# A nanobody against a Paenibacillus DNA ligase family protein

The target was an ATP-dependent DNA ligase family profile domain-containing protein from an unclassified Paenibacillus, possibly just one domain of it.

Target sequence: MAPRTSPVIPTGPEWGYQIKWDGVRTLVRLDGNGGVEIFSKRVVPRNDRFPEIVELLSPLRIGACVLDGEIAYFDGKRPNFQRVLVGVNRKKFDDNLIFVAFDMLYDDGEDIRQLPFKDRFAKLAERLPVKTPRLFVTDLMHDGPALWEWVNTREWEGIISKRLDSPYV

Starting nanobody: QVQLQESGGGLVQAGGSLRLSCAASGITIDEAVLAWYRQTPGKQRERIAIINAGGNTKYVDSVKGRFTISRDDAKNTMYLQMNSLIPEDTAVYYCNLLDLVRGRMQDFWGRGTQVTVSS

Folding the sequences together gives this model.
């Protein structure tokens, strides 16, 4: 296999880096009382497509919020996008479907999308402190080129570079 | 619990050599990205050498040709061979391990070892 060339990754103290999880971009609304609504990035309801994720999220009692994240199929080795698509056939609940949060858009009904990313991420990490193999906040890393070396050798999809002072777009 | 322990630092005259070691426990290094960083007082920690799980290496220009990072996965240890040392290499040197642990991408750091290069 031919080696991939390294991308140009912005560096400096204003940048943070996260794994680009290869799955389906998902918005999650929690009402604070066990109600869970899952939406596509275009805000199309998706609860019926991902009952495993609804079940995963419904025990949370972390207050009302809107989370931005990814539903991925992850068996501990490598994300598998095609298995996310097949999982909607609902033959049985699939323990390898996971939710990975990376941003928070609303905090107890307050729209926080205009806050800097570093502040939204800090609120997310505070709000969702429980971490399990199937439900977690993705890590915010500070050495993008090092993170790239890790994902590249495993042929994962990539990384996302985020300015820490940016609003949500 | 994951721990990294550096050794091999110390005082050396300019032009000399040192070999730093970093032994890992609580994790195997074979899937990890490994790096050496250094920090001088008042400056940010700088990554100077990196080696991925496939053995490919990269260096910053200031150490290229003089420093060599390596890994011995069987001994669970990485190394930094530092040759042709100059006073500007004086710093605290840290080893770093980056890996996915229990679904979480994590950095692990050693406590650091002082390298002092006298003129």
């Amino acid at each position: 296999m031919a080696p991939r060339t390294s991308p140009v990754i912005p560096t400096g103290p204003e940048w943070g880096y996260q794994i680009k999880w290869d799955g389906v971009r998902t918005l999650v609304r929690l009402d604070g009382n066990g109600g869970v609504e899952i939406f596509s990035k275009r805000v199309v309801p998706r609860n019926d497509r991902f009952p495993e994720i609804v079940e995963l999220l419904s025990p949370l009692r972390i207050g009302a919020c809107v989370l931005d994240g990814e539903i991925a199929y992850f068996d501990g080795k490598r994300p598998n996008f095609q298995r996310v698509l097949v999982g909607v056939n609902r033959k049985k609940f699939d323990d390898n479907l996971i939710f990975v949060a990376f941003d928070m858009l609303y905090d107890d009904g307050e729209d926080i999308r205009q806050l800097p990313f570093k502040d939204r991420f800090a609120k997310l990490a505070e709000r969702l402190p429980v971490k399990t193999p199937r439900l977690f906040v993705t890590d915010l890393m500070h050495d993008g080129p090092a993170l790239w070396e890790w994902v590249n050798t495993r042929e994962w999809e990539g990384i996302i570079s985020k300015r820490l002072d940016s609003p949500y777009v | 619990q994951v721990q990294l322990q550096e050794s091999g630092g110390g005082l050396v005259q300019a032009g000399g050599s040192l070999r730093l070691s970093c032994a890992a426990s609580g994790i195997t290094i074979d899937e990890a990205v490994l790096a050496w960083y250094r920090q001088t007082p008042g400056k940010q920690r700088e990554r100077i050498a990196i080696i991925n799980a496939g053995g490919n290496t990269k260096y910053v220009d200031s150490v290229k040709g003089r420093f060599t990072i390596s890994r011995d996965d069987a001994k669970n240890t990485m190394y930094l061979q530092m040759n042709s040392l100059i006073p500007e290499d004086t710093a605290v040197y840290y080893c770093n391990l980056l890996d996915l642990v229990r679904g979480r991408m994590q950095d692990f750091w050693g406590r650091g070892t002082q390298v002092t290069v006298s003129s």

The site centred on a helical stretch of the target that included Ala146, Leu147, Glu149, Trp150, Thr153 and Arg154. Around it lay strand residues Ile19 and Phe136 and loop residues such as Trp21, Phe74, Lys131, Asp139, Met141 and Asp143. Numbering runs sequentially along each chain and follows no antibody scheme.

All structures and outcomes here were predicted by a model, and none was checked by experiment. Each mutant was made from the incumbent, the best nanobody up to that point, and compared with it.

## CDR3 and CDR2 around the target helix

The first mutant changed glutamine 106 to valine in CDR3 and left the modelled interaction about as strong as before. The glutamine had only grazed the target's Met141, and the valine made no lasting contact, so there was probably little to lose. The starting design remained the incumbent.

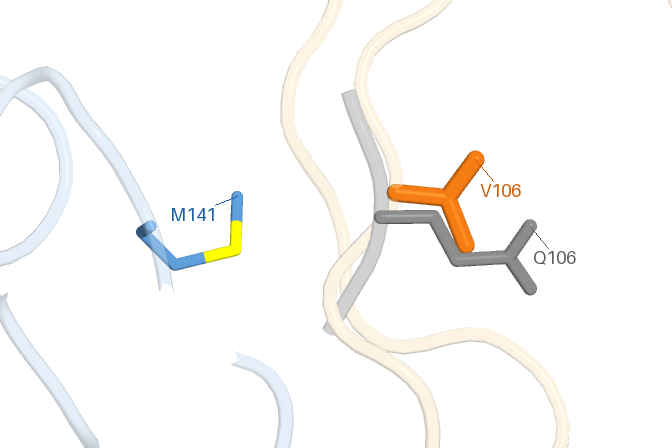
Glutamine 106 to valine near target Met141, with the old side chain in gray, the new one in orange and target residues in blue. The close-ups each come from a single predicted structure, whose polar contacts are dashed; the text follows the consensus of the predictions, so the two can differ.

Swapping leucine 98 to aspartate, also in CDR3, made the nanobody far less likely to bind, by the model. The leucine had rested against the target's Ala146 and Leu147, whereas the mutant could not be placed reliably. Burying a carboxylate against nonpolar groups costs it its surrounding water, which plausibly explained the loss.

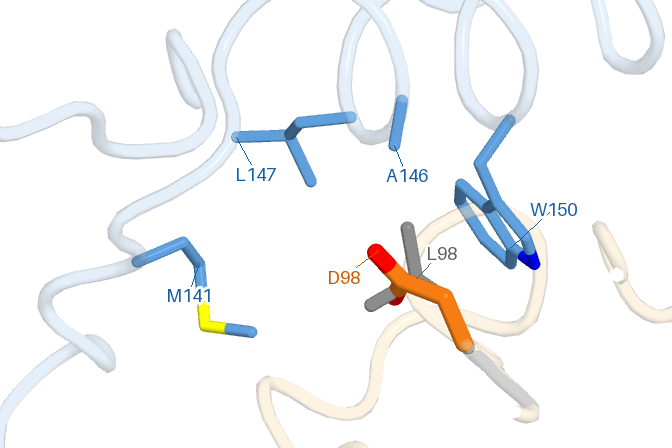
Leucine 98 to aspartate, laid onto the earlier design's pose, with target Ala146, Leu147 and Trp150.

Asparagine 52 to aspartate in CDR2, together with aspartate 107 to glutamate in CDR3, was far inferior by the score. Asn52 had hydrogen-bonded to the target's Glu149 and lain against Thr153. Aspartate lost both contacts and put a negative charge near Glu149, a likely source of repulsion. Glu107 traded a faint touch on target Met141 for a hydrogen bond to His142.

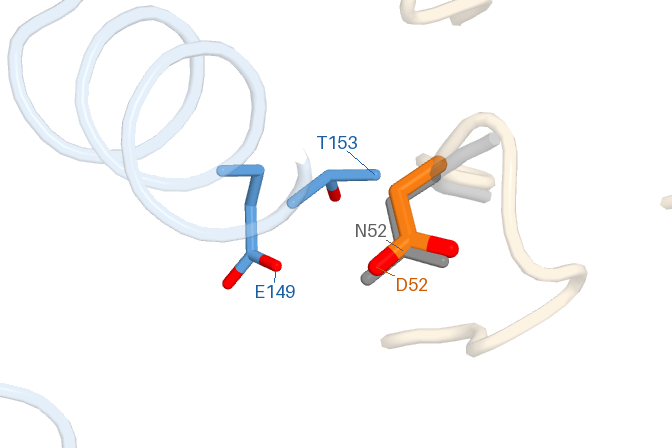
Asparagine 52 to aspartate beside target Glu149 and Thr153.

Changing arginine 104 to glutamine in CDR3 was predicted to destabilize the complex. The arginine had formed a salt bridge with the target's Asp139 and leaned on Phe136 and Lys131, despite sharing the lysine's charge. Glutamine kept the Lys131 contact and added a hydrogen bond there, which apparently did not make up for the other two in this setting.

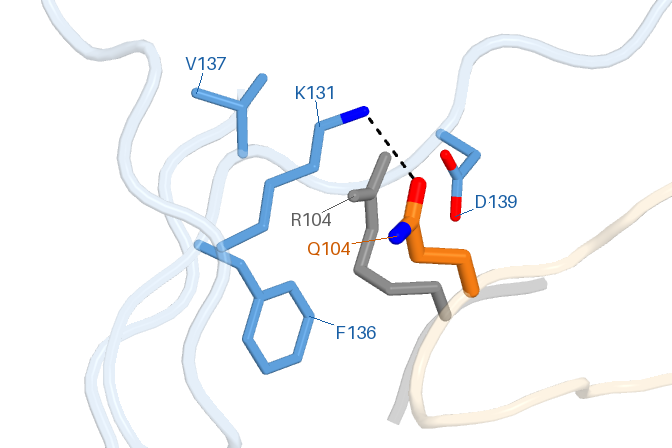
Arginine 104 to glutamine among target Lys131, Phe136 and Asp139.

Aspartate 107 to glutamate, now alone, was roughly level with the incumbent by the score and was not kept. Either acid just brushed the target's Met141, while elsewhere the nanobody's Glu31 gained a backbone hydrogen bond to target Trp150. This pointed to Asp52 as the main liability in the earlier pair.

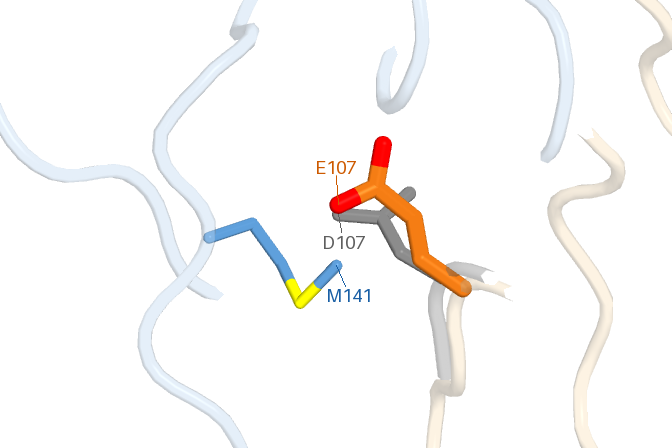
Aspartate 107 to glutamate near target Met141.

With glycine 54 to leucine and lysine 58 to threonine in CDR2, plus leucine 98 to phenylalanine, the modelled interaction got much weaker. No dependable pose emerged. Gly54 had sat at the edge of the target's Thr153, and Lys58 had made a hydrogen bond to Ser6 and a salt bridge to Glu149. Losing that charge pair could have mattered, as could crowding at 54 or 98, but the causes could not be separated.

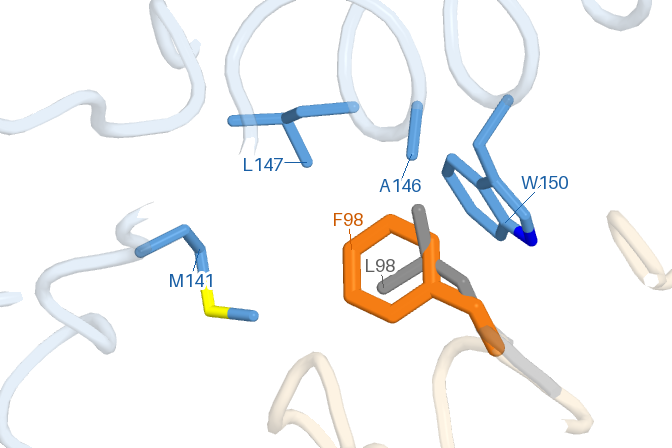
Leucine 98 to phenylalanine with target Met141, Ala146, Leu147 and Trp150.

## CDR1 and the neighbouring loops

Glutamate 31 to aspartate in CDR1, combined with arginine 104 to leucine, was predicted to destabilize the complex greatly. Asp31 preserved the salt bridge and backbone hydrogen bond to the target's Arg154, and added packing there and a backbone bond to Trp150. Leu104 still lay against target Lys131 and Phe136 but could not pair with Asp139. That was the visible loss, though neither swap was tested alone.

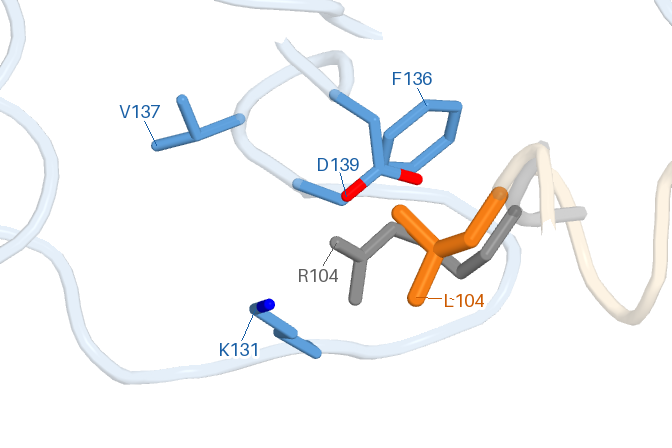
Arginine 104 to leucine among target Lys131, Phe136 and Asp139.

Glutamate 31 to glutamine made the nanobody more likely to bind, by the model, and this mutant became the incumbent. The backbone hydrogen bond to the target's Arg154 survived, and an ordinary hydrogen bond replaced the salt bridge. The contacts did not explain the gain. Possibly a second acid was unnecessary, since the nanobody's Asp99 already paired with that arginine.

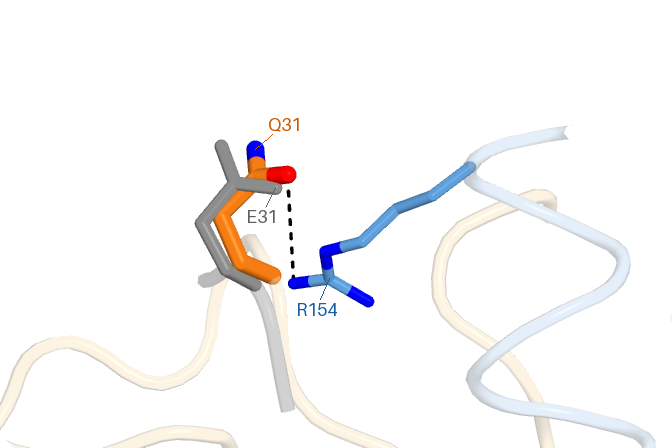
Glutamate 31 to glutamine beside target Arg154.

The next mutant combined isoleucine 50 to phenylalanine in CDR2, leucine 98 to valine and arginine 104 to threonine, and was far inferior by the score. The model found no convincing arrangement for it. Ile50 had packed against the target's Ala146 and Glu149, Leu98 against Ala146 and Leu147, and Arg104 had paired with Asp139. A larger residue and a smaller one meeting the same stretch of helix may have spoiled the fit.

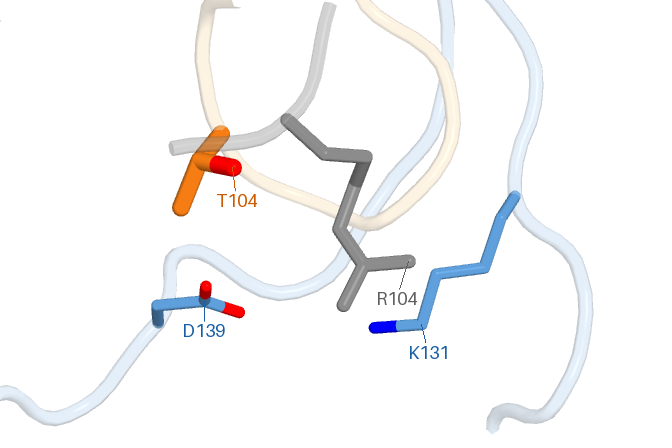
Arginine 104 to threonine with target Lys131 and Asp139.

Isoleucine 50 to phenylalanine and leucine 98 to valine, this time with aspartate 99 to asparagine in CDR3, left the nanobody much less likely to bind, by the model. Its placement was again uncertain. Asp99 had hydrogen-bonded to the target's Trp150 and formed a salt bridge with Arg154, which a neutral amide cannot do. The two swaps shared with the previous mutant were also suspects, although neither was isolated.

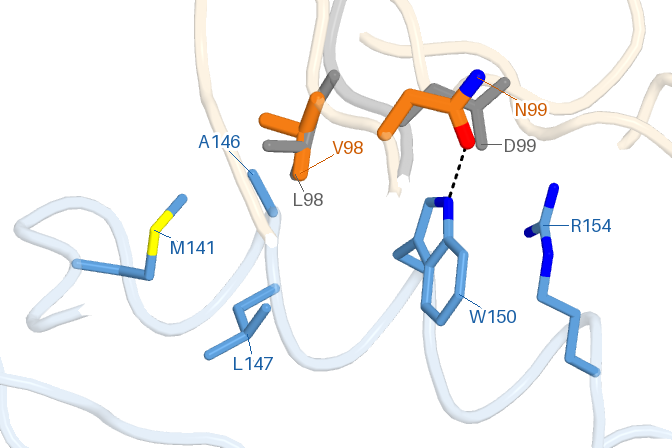
Leucine 98 to valine and aspartate 99 to asparagine, with target Ala146, Leu147, Trp150 and Arg154.

## CDR3 across the nonpolar surface

When methionine 105 was changed to leucine, the modelled interaction got far weaker. This CDR3 methionine had touched the target's Ile19, Asp139, Met141, Leu147 and Trp150, and had made a backbone hydrogen bond to Asp139. Leucine kept Ile19, Leu147 and Trp150 but lost the rest, including the hydrogen bond. Both side chains are hydrophobic, so shape probably mattered: methionine is unbranched and can bend to fit.

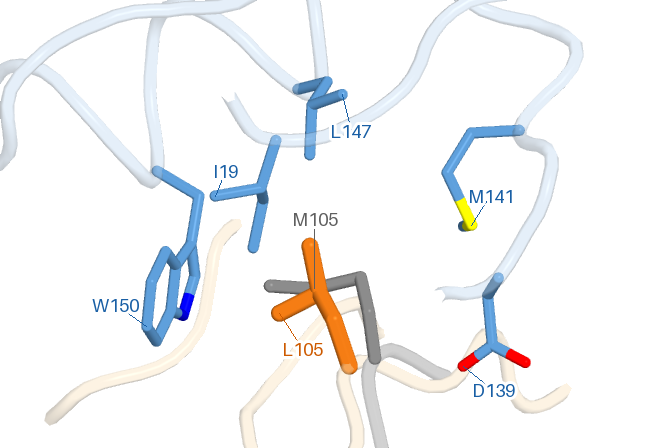
Methionine 105 to leucine among target Ile19, Asp139, Met141, Leu147 and Trp150.

Leucine 100 to methionine, glycine 103 to methionine and arginine 104 to serine, all in CDR3, were together predicted to stabilize the complex, and all were carried forward. Met100 retained the target's Trp150 and Trp156 and also reached Trp21. Where glycine had scarcely met target Phe136, Met103 packed against both it and Phe74. Ser104 stayed against target Lys131 and replaced the Asp139 salt bridge with a hydrogen bond. Wider coverage of aromatic rings was a plausible shared benefit, and arginine was evidently dispensable in this combination.

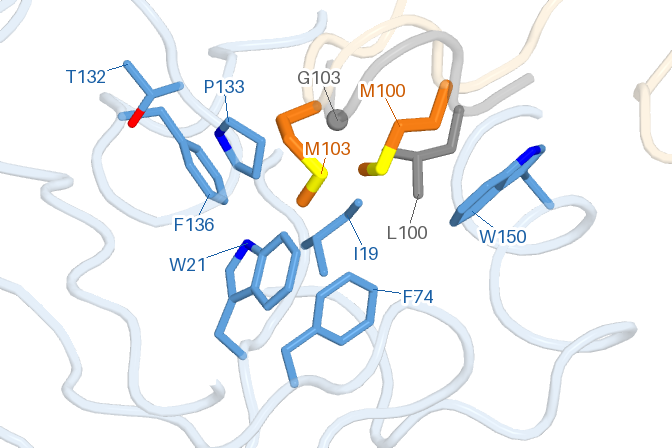
Leucine 100 to methionine and glycine 103 to methionine, with target Trp21, Phe74, Phe136 and Trp150.

Asparagine 56 to aspartate in CDR2, with aspartate 107 to phenylalanine, was superior by the score and gave a new incumbent. Neither residue at 56 held a stable contact. Phe107 lay across the target's Met141, Asp143 and Ala146, where aspartate had only skimmed Met141, although the nanobody's Met100 lost touch with target Trp156. The ring's added packing was the likelier explanation, but the swaps were not tested separately.

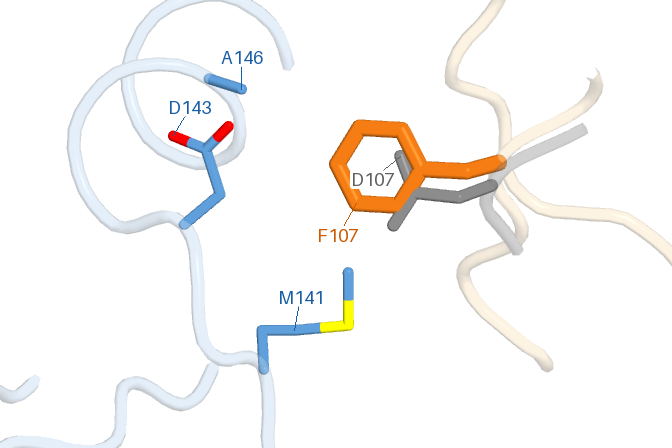
Aspartate 107 to phenylalanine with target Met141, Asp143 and Ala146.

Serine 104 to phenylalanine plus phenylalanine 107 to leucine made the modelled interaction weaker. Phe104 added the target's Phe136 and Asp139 to the serine's Lys131 contact, but Leu107 kept none of the old ring's contacts. Elsewhere, Gln31 gained a hydrogen bond to target Arg154, Met100 regained Trp156 and Met103 reached Trp21. These additions apparently could not offset the loss at 107, or else the bulk at 104 carried its own cost.

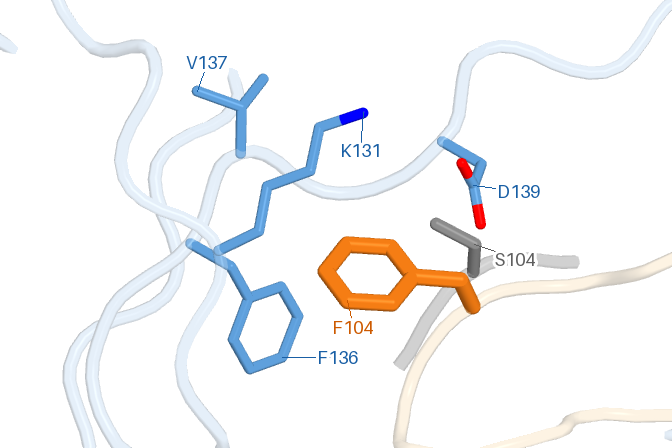
Serine 104 to phenylalanine among target Lys131, Phe136 and Asp139.

The mutant with methionine 105 to tyrosine and phenylalanine 107 to lysine was far less likely to bind, by the model. Tyr105 kept all of methionine's contacts, including the backbone hydrogen bond. Lys107 formed a salt bridge with the target's Asp143 but gave up Met141 and Ala146, while Gln31 gained a hydrogen bond to target Arg154. Lost nonpolar packing or a strained fit for tyrosine may have contributed, though the contacts alone did not account for so large a drop.

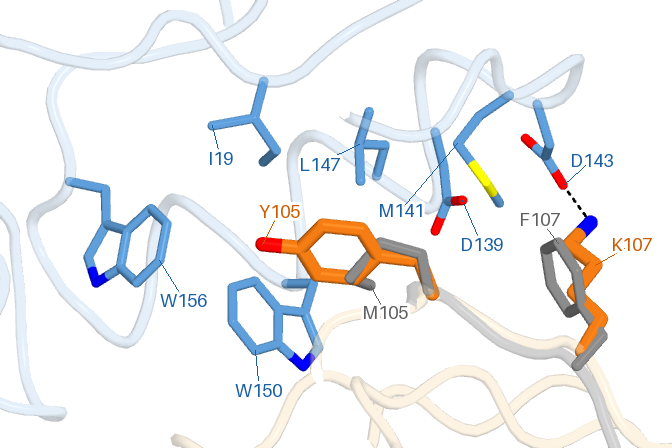
Methionine 105 to tyrosine and phenylalanine 107 to lysine, with target Ile19, Asp139, Met141, Asp143 and Trp150.

Methionine 103 to arginine was predicted to leave the stability of the complex about the same, so methionine stayed. Arginine kept the target's Phe74 and Phe136, reached Lys131 and Pro133, and hydrogen-bonded to the Pro133 backbone. Either long side chain seemed able to cover the rings, and a positive charge near Lys131 may have cancelled the additions.

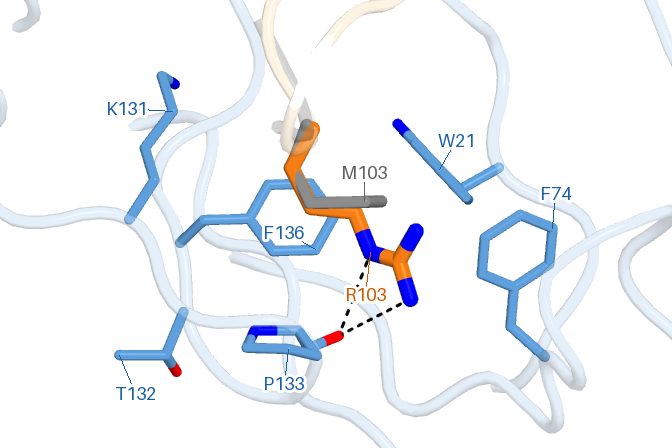
Methionine 103 to arginine with target Phe74, Lys131, Pro133 and Phe136.

Valine 33 to alanine in CDR1, leucine 98 to glutamine and aspartate 99 to serine were together predicted to destabilize the complex severely. The mutant had no trustworthy pose. Val33 had packed on the target's Glu149 and Trp150, Leu98 on Ala146, and Asp99 had bonded to Trp150 and Arg154. All three swaps disturbed contacts along the helix, so none could be blamed alone.

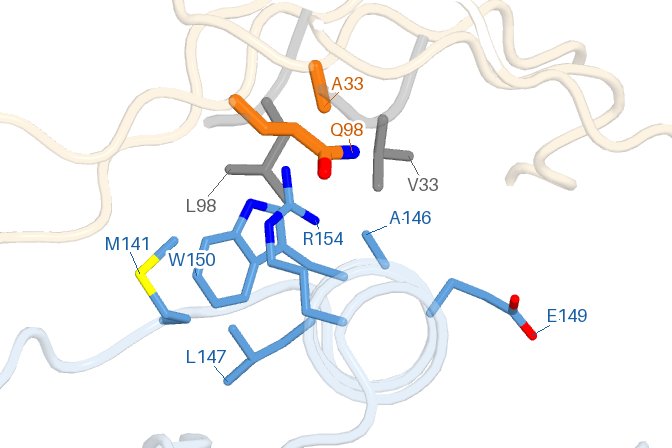
Leucine 98 to glutamine and valine 33 to alanine, with target Ala146, Leu147, Glu149 and Trp150.

## The whole interface

The best design carried Gln31, Asp56, Met100, Met103, Ser104 and Phe107. It was far superior to the starting nanobody by the score, and its interface was predicted with confidence.

Final nanobody: QVQLQESGGGLVQAGGSLRLSCAASGITIDQAVLAWYRQTPGKQRERIAIINAGGDTKYVDSVKGRFTISRDDAKNTMYLQMNSLIPEDTAVYYCNLLDMVRMSMQFFWGRGTQVTVSS

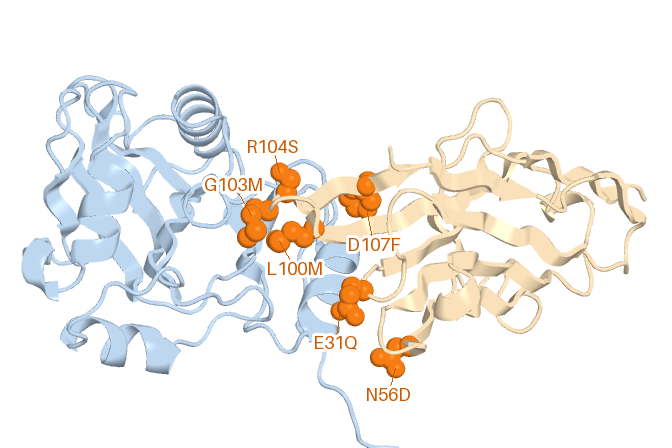
The final complex, with the target in pale blue, the nanobody in pale orange and side chains that differ from the start as orange spheres.

For this target, the predictions favored a nonpolar CDR3 surface with well-matched shapes. Leu98 sat against target Ala146, and every mutant that replaced it fared far worse, though only aspartate was tried alone. Met105 spanned target Ile19, Met141, Leu147 and Trp150 while bonding to Asp139 through the backbone. The favored combinations also placed methionine at 100 against target Trp21 and Trp150, a long side chain at 103 over Phe74 and Phe136, a small serine at 104, and phenylalanine at 107 across Met141, Asp143 and Ala146.

Around that core, the favored design paired the nanobody's Asp99 with target Trp150 and Arg154, Asn52 and Lys58 with Glu149, and framework Arg47 with Asp143. Val33 and Ile50 packed on the helix, and neutral glutamine was preferred to glutamate at 31. The predictions argued against an acid at 98 and probably at 52, against leucine at 105, and, less directly, against giving up the ring at 107. They gave no reason to assume that an extra salt bridge or contact would by itself improve a binder.